# Editing a minibinder against a nucleoid-associated protein

The surface this binder covers is a patchwork of helices and loops, with oily side chains set among polar and positively charged ones. It belongs to a nucleoid-associated protein from Candidatus Shapirobacteria, and the sequence used may be just one domain.

Target sequence: MIDFSKFRRAPEQIGQKAKMAGQMFKIQKELAGVTTEYEEKGIKVVIKGGGLINAPKIKELEFEGEVEDKDIVEIINKALKESHQKSLKKLKEVSGDLQGMAGV

Starting binder sequence: SDLYDLMVRALRKMDPEDGIKVTKKDVEELPEQFREAAKSLIENDGDAYLVIYDEDDGSAVFASKKGTIVMLDKNGEVLAYIP

Predicted starting complex, target first:
């Protein structure tokens, strides 16, 4: 736990703007937490989603045995596709919160 | 996309002055993982404010009056950056 007493307070004012910003922060944290593991042909790829604002990032790339360059490209592209699909699924799960914010 | 634009509009409606101003002297009192972001805002934009701090997971949001917003997780990794 970080203890900096001068900065300890969360903003106490509950206004529509502060509430919406906090909800967007929470949603970005959930989307950025989406992680995809994909493994095929001795190639393991781990991708962390970037949420609505950042690009996704390859966190791990591992090989078991000899692999061909064309297979590396193919498996990375498959992993990226799965990561995108997981991010869309997570976004659908939180879309009600985003639609509620559209009124502001 | 529509969702990206919505997120940016919502975040930019925050008034940074509702948060806690972080002066150059205050940067050294911040947890180490947040110091570079706060310093960069002060150096580039002239001010920095801590506008959200989540005590449960240790994440934070800093903003400047020019409208720059940076969201950091508990380790100081950038969750979002809006120039």
């Amino acid at each position: 736990m970080i203890d900096f007493s001068k900065f300890r307070r969360a903003p106490e004012q509950i206004g529509q703007k502060a509430k919406m910003a906090g909800q967007m922060f929470k949603i970005q944290k959930e989307l950025a937490g989406v992680t995809t593991e994909y493994e095929e042909k001795g190639i393991k790829v781990v991708i962390k989603g970037g949420g609505l604002i950042n690009a996704p990032k390859i966190k791990e790339l591992e090989f078991e045995g000899e692999v061909e360059d064309k297979d590396i490209v193919e498996i990375i592209n498959k992993a990226l596709k799965e990561s995108h699909q997981k991010s869309l699924k997570k976004l659908k799960e939180v879309s009600g919160d985003l639609q509620g914010m559209a009124g502001v | 996309s529509d969702l990206y634009d919505l997120m940016v509009r919502a975040l930019r409606k925050m008034d940074p002055e509702d948060g806690i101003k972080v002066t150059k002297k205050d940067v050294e009192e911040l947890p180490e993982q947040f110091r570079e972001a706060a310093k960069s805002l002060i150096e580039n934009d002239g001010d920095a404010y801590l506008v959200i701090y989540d005590e449960d997971d240790g994440s934070a949001v800093f903003a400047s009056k020019k409208g720059t917003i940076v969201m950091l997780d508990k380790n100081g990794e950038v969750l979002a950056y809006i120039p």

The starting binder has 83 residues and cannot be placed reliably on the target. Each mutant edits the best design so far and is compared with it. All structures and binding outcomes here are computed, with no affinity measurements behind them.

## 1. What does p.Lys13Arg + p.Pro31Val + p.Glu55Leu do?

Predicted binding is reduced. The binder keeps a positive charge in its first helix, while its loops trade a rigid proline and an acid for hydrophobic residues. Neither version docks convincingly, so contacts offer no explanation, and the edits are dropped.

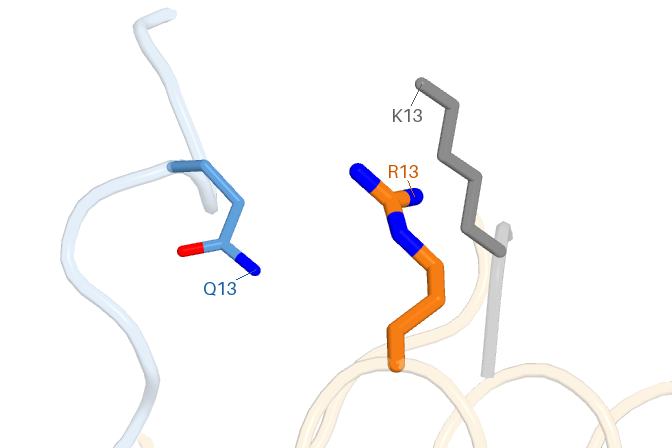
The p.Lys13Arg edit near target Gln13, with the old binder laid onto the new pose, the old side chain gray, the new one orange and the target blue. These views use one predicted model apiece and draw its polar contacts as dashes; the text counts only contacts that most of the models share.

## 2. How does p.Met7Leu + p.Glu29Lys fare?

This pair is predicted to diminish binding. A flexible methionine becomes branched in the binder's first helix, and a charge reverses in its second. With the placement still uncertain, neither change can be blamed, and the starting design stays.

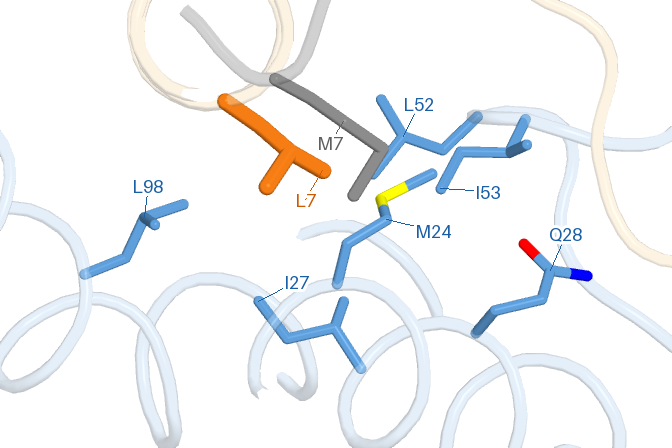
The p.Met7Leu edit beside target Met24, Gln28 and Ile53.

## 3. What about p.Met7Gln + p.Lys13Met?

Again, predicted binding is reduced. The binder's first helix turns polar at position 7 and oily at 13, with no dependable interface emerging. Both mutants that replace Met7 lose ground, though each carries another edit.

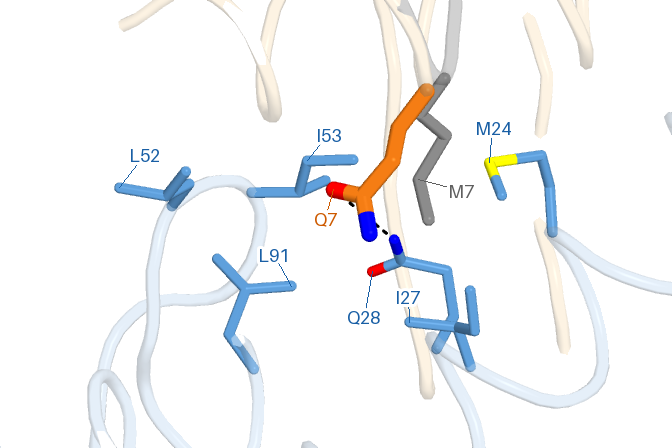
The p.Met7Gln edit near target Met24, Ile27 and Gln28.

## 4. What comes of p.Leu3Glu + p.Lys21Arg?

The mutant is predicted to diminish binding and is set aside. Swapping the binder's loop lysine for arginine is conservative, whereas replacing a first-helix leucine with an acid is drastic. The docking is too uncertain to show which matters.

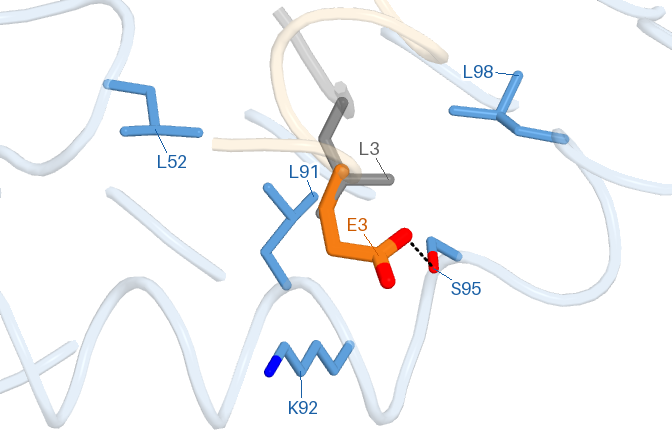
The p.Leu3Glu edit near target Leu52, Leu91 and Leu98.

## 5. Where does p.Leu3Phe + p.Asp18Glu + p.Glu29Gln lead?

Predicted binding is essentially unchanged. Binder position 3 stays hydrophobic, a loop acid lengthens and the second helix sheds a charge. The binder still finds no clear seat, so the starting design remains the best design so far.

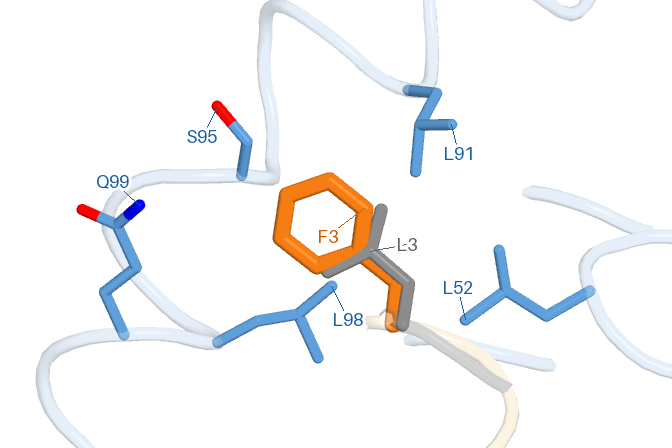
The p.Leu3Phe edit near target Leu52, Leu91 and Leu98.

## 6. How does p.Leu3Glu + p.Ile20Tyr + p.Asp54Gly compare?

Predicted binding is reduced, and the edits are discarded. Besides the acid at position 3, the binder gains a ring in a loop and loses a side chain in its first strand. Comparing the Glu3 and Phe3 mutants hints that this binder position prefers hydrophobic residues, but the accompanying edits and unresolved docking leave that open.

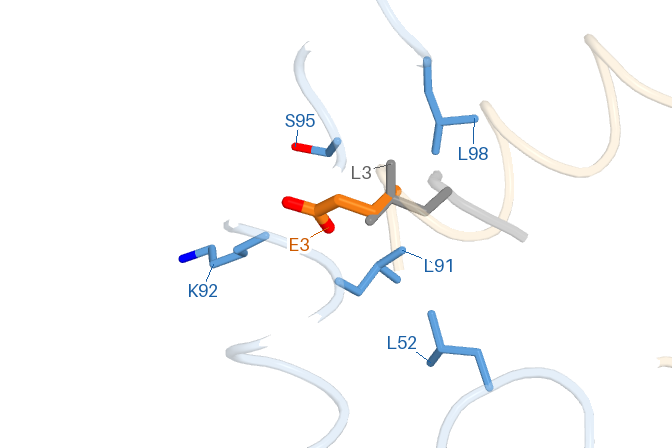
The p.Leu3Glu edit in this mutant, near target Leu91, Lys92 and Leu98.

## 7. What happens with p.Val61Leu + p.Leu79Ile?

Predicted binding is improved, and both edits are carried forward. The binder now settles into a definite position. Its Leu61, in the second strand, rests against target Phe25. Its Ile79, in the fourth strand, lies against target Lys29 and Ala32 and hydrogen-bonds through its backbone to target Gln28 and Asn54.

Leucine reaches farther than valine, and isoleucine's branching suits a strand. Either could help seat the binder's sheet on the target helix.

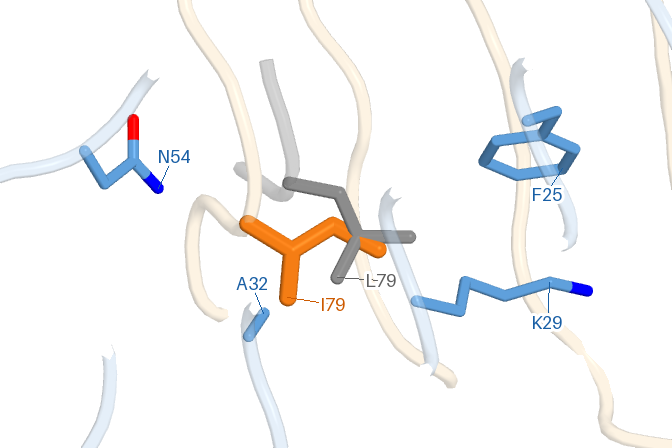
The p.Leu79Ile edit among target Phe25, Lys29, Ala32 and Asn54.

## 8. What is the effect of p.Ile52Ser + p.Leu61Val?

These edits are predicted to diminish binding and are not kept. Binder Ile52 and Leu61, in the first and second strands, both touch target Phe25 beforehand. With both shortened and one made polar, the docking becomes uncertain again. Lost hydrophobic cover for that ring is a plausible cause, though the two edits cannot be separated.

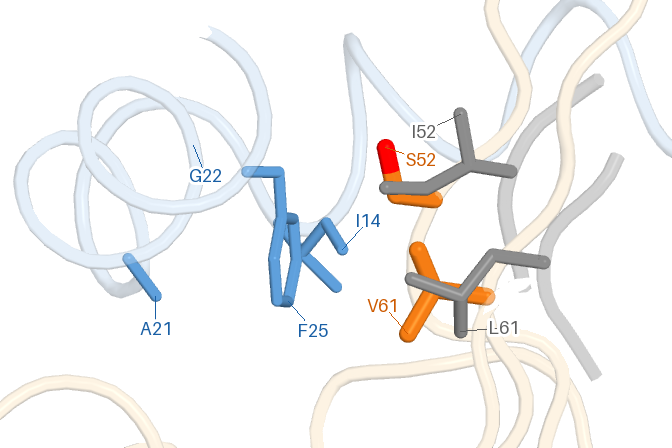
The p.Ile52Ser and p.Leu61Val edits near target Ala21, Gly22 and Phe25.

## 9. What does p.Lys13Asn + p.Leu72Lys bring?

The pair is predicted to boost binding and joins the design. In the binder's first helix, Lys13 only grazes target Lys17, while Asn13 sits against it. Removing a positive charge beside another may ease the approach. Binder position 72, in the third strand, has no lasting target contact in either form, though an indirect effect is possible.

Elsewhere, binder Ile79 gains contact with target Gln28 and leaves Ala32, and binder Ser59 slips off target Phe25.

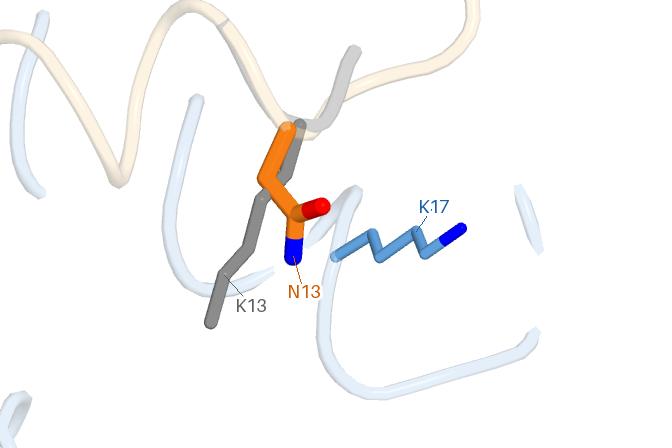
The p.Lys13Asn edit beside target Lys17.

## 10. How does p.Leu50Phe + p.Val51Met turn out?

Predicted binding is improved, making this the best design so far. Both edits lie in the binder's first strand. Where its Leu50 touches target Phe7, Phe50 meets target Phe4 and Pro11, ring-shaped partners that suit an aromatic side chain. Binder position 51 remains marginal, brushing target Pro11 instead of Ala10.

Binder Ile20, Val22 and Glu29 also pick up target Pro11, Phe7 and Lys6, respectively. A closer fit to the target's N-terminal segment seems to outweigh a lost salt bridge between binder Glu55 and target Arg8.

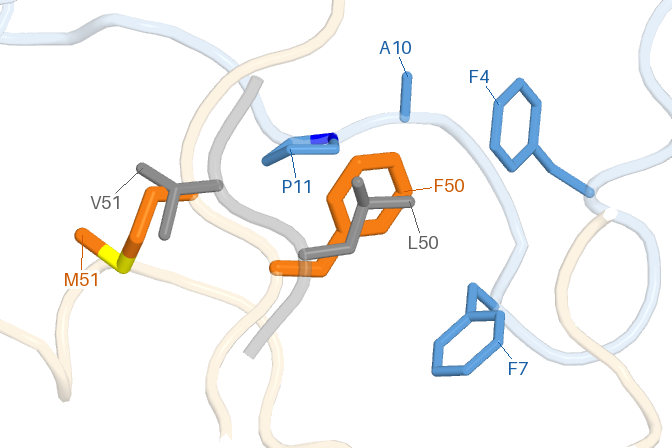
The p.Leu50Phe and p.Val51Met edits near target Phe4, Phe7, Ala10 and Pro11.

## 11. What follows from p.Ala10Val + p.Leu11Phe + p.Phe50Leu?

Predicted binding is reduced, so the mutant is dropped. In the binder's first helix, Val10 adds target Met20 and Ala21 to alanine's contact with Met24. Binder Phe11 keeps target Met24 and trades Ala21 for Phe25. Meanwhile, binder Leu50 returns to target Phe7, giving up Phe4 and Pro11.

Binder Ile20 gains target Ala10 but loses Pro11, binder Met7 leaves target Ile27, and binder Asn13 leaves target Lys17. These losses may outweigh the broader helix contacts, but this mutant alone cannot identify the costly edit.

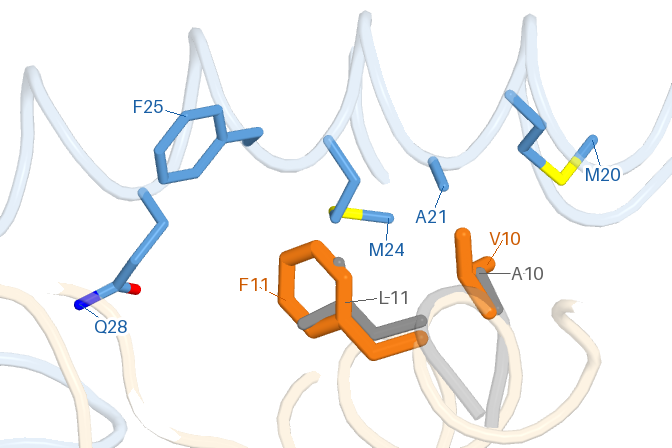
The p.Leu11Phe and p.Ala10Val edits facing target Met20, Ala21, Met24 and Phe25.

## 12. What does p.Ser1Glu + p.Ile79Lys change?

Predicted binding is sharply reduced, and neither edit survives. Binder Ser1, at the chain's tip, only skims target Leu52, whereas binder Ile79 lies against target Lys29 and makes backbone hydrogen bonds to Gln28 and Asn54. The mutant has no trustworthy placement. A new lysine facing target Lys29 could be repelled, making position 79 the likelier, though unproven, cause.

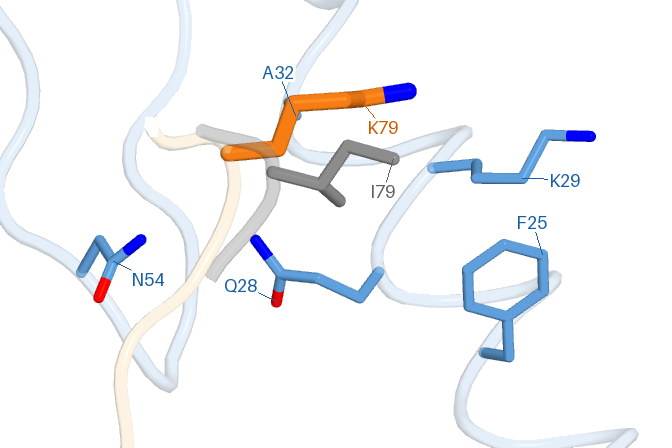
The p.Ile79Lys edit near target Gln28, Lys29 and Asn54.

## 13. How does p.Ala10Val + p.Leu11Phe + p.Ala80Arg fare?

This combination is predicted to boost binding, and all three edits are kept. Binder Val10 extends from target Met24 to Met20, Ala21 and Met101. Binder Phe11 adds target Phe25 while retaining Ala21 and Met24. In the binder's fourth strand, Ala80 simply touches target Gln28, but the long, polar Arg80 hydrogen-bonds to it and to the backbone of target Ile53.

The first helix adjusts too. Binder Leu3 gains target Ile53, and binder Leu6 trades target Ala102 for Met24 and Met101, while binder Tyr4 leaves target Leu52 and Ile53.

Mutant 11 shares the two helix edits, so they do not guarantee a gain. Keeping Phe50, adding Arg80 or both may make the difference.

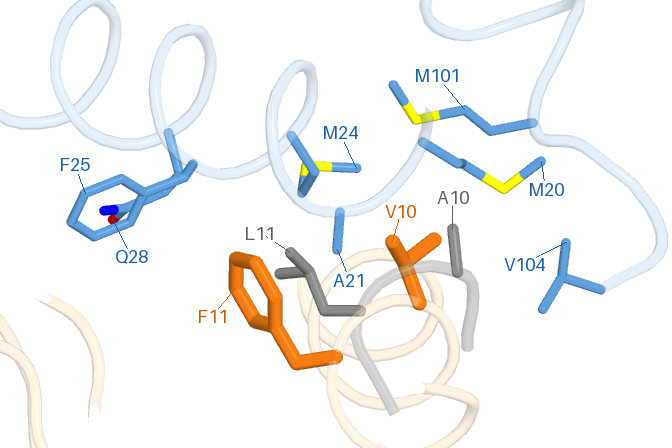
The p.Ala10Val and p.Leu11Phe edits among target Met20, Ala21, Met24, Phe25 and Met101.

## 14. What comes of p.Ile20Pro + p.Tyr53Phe?

The pair is predicted to diminish binding greatly and is discarded. Binder Ile20, in a loop, nestles against target Phe7, Arg9, Ala10 and Pro11, while binder Tyr53, in the first strand, covers target Ile2, Phe4 and Ala10. After the edits, the docking is unreliable. Proline may distort the loop that holds this target segment. Losing tyrosine's hydroxyl could also matter, although it shows no hydrogen bond to the target.

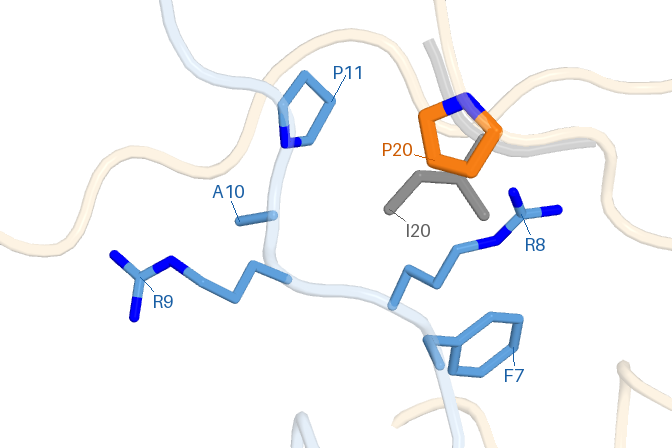
The p.Ile20Pro edit near target Phe7, Arg9, Ala10 and Pro11, with the mutant laid onto the earlier design's pose.

## 15. What happens with p.Leu6Glu + p.Met51Val?

Predicted binding is greatly reduced, and the best design so far stands. Binder Leu6 touches target Met24 and Met101, but Glu6 finds no stable partner, as might be expected of a charge facing oily side chains. Binder position 51 gives up only a faint touch on target Pro11, so the helix edit is the stronger suspect.

Binder Arg9 also loses its hydrogen bond to the target Val104 backbone, and binder Val10 and Ile20 lose target Met101 and Pro11, respectively. New salt bridges from binder Asp26 and Glu29 to target Lys6 do not compensate, nor does binder Leu3 reaching target Leu91.

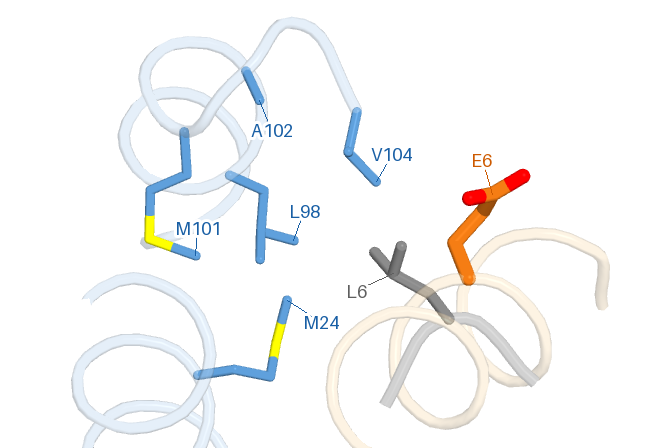
The p.Leu6Glu edit near target Met24, Leu98 and Met101.

## 16. Where does p.Glu29Trp + p.Met71His lead?

These edits are predicted to diminish binding severely and are left out. Binder Glu29, in the second helix, lies against target Lys6 and Phe7, and binder Met71, in the third strand, against target Phe25 and Gln28. The mutant no longer docks convincingly. Tryptophan may crowd the first site and removes a charge complementary to lysine, while polar histidine may cover Phe25 poorly. Either could be responsible.

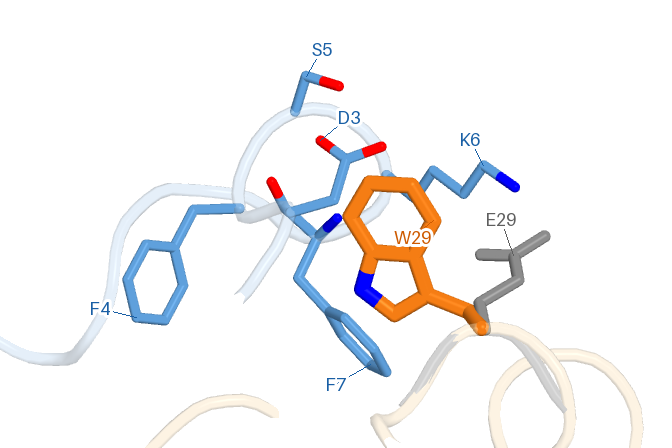
The p.Glu29Trp edit near target Phe4, Lys6 and Phe7, with the mutant laid onto the earlier design's pose.

## What does this target want from a binder?

The best design overall is mutant 13, which carries p.Ala10Val + p.Leu11Phe + p.Lys13Asn + p.Leu50Phe + p.Val51Met + p.Val61Leu + p.Leu72Lys + p.Leu79Ile + p.Ala80Arg. Its predicted binding is greatly improved over the start, and its interface is modelled with confidence.

Final binder sequence: SDLYDLMVRVFRNMDPEDGIKVTKKDVEELPEQFREAAKSLIENDGDAYFMIYDEDDGSALFASKKGTIVMKDKNGEVIRYIP

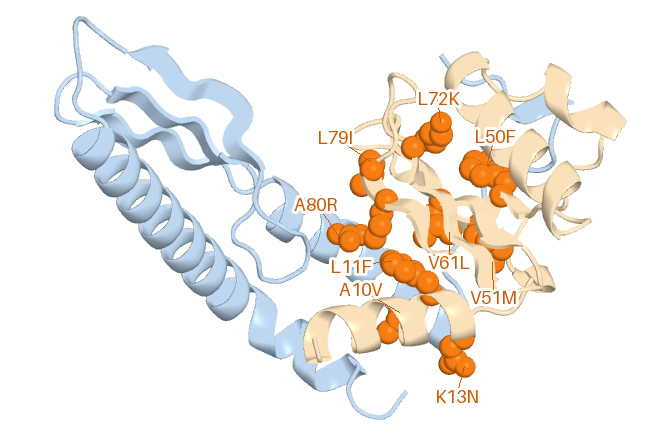
The whole final complex, with the target pale blue, the binder pale orange and side chains that differ from the start shown as orange spheres.

The predictions favor hydrophobic cover for the target helix bearing Ala21, Met24 and Phe25. Binder Phe11, Ile52, Leu61 and Met71 surround target Phe25, while binder Leu6, Met7 and Val10 meet target Met24. They also favor a close hold on the target's N-terminal segment, with aromatic rings at binder positions 50 and 53 against target Phe4, and binder Ile20 against target Phe7 and Pro11.

Around these patches, the favored design has polar partners. Binder Arg80 hydrogen-bonds to target Gln28, binder Asp54, Asp56 and Asp57 form salt bridges with target Lys26 or Lys29, and neutral binder Asn13 meets target Lys17.

Since every mutant combines edits, the warnings are inferences. The predictions argue against an acid at binder position 6, lysine at 79, proline at 20, tryptophan at 29 paired with histidine at 71, and shrinking the side chains that cover target Phe25.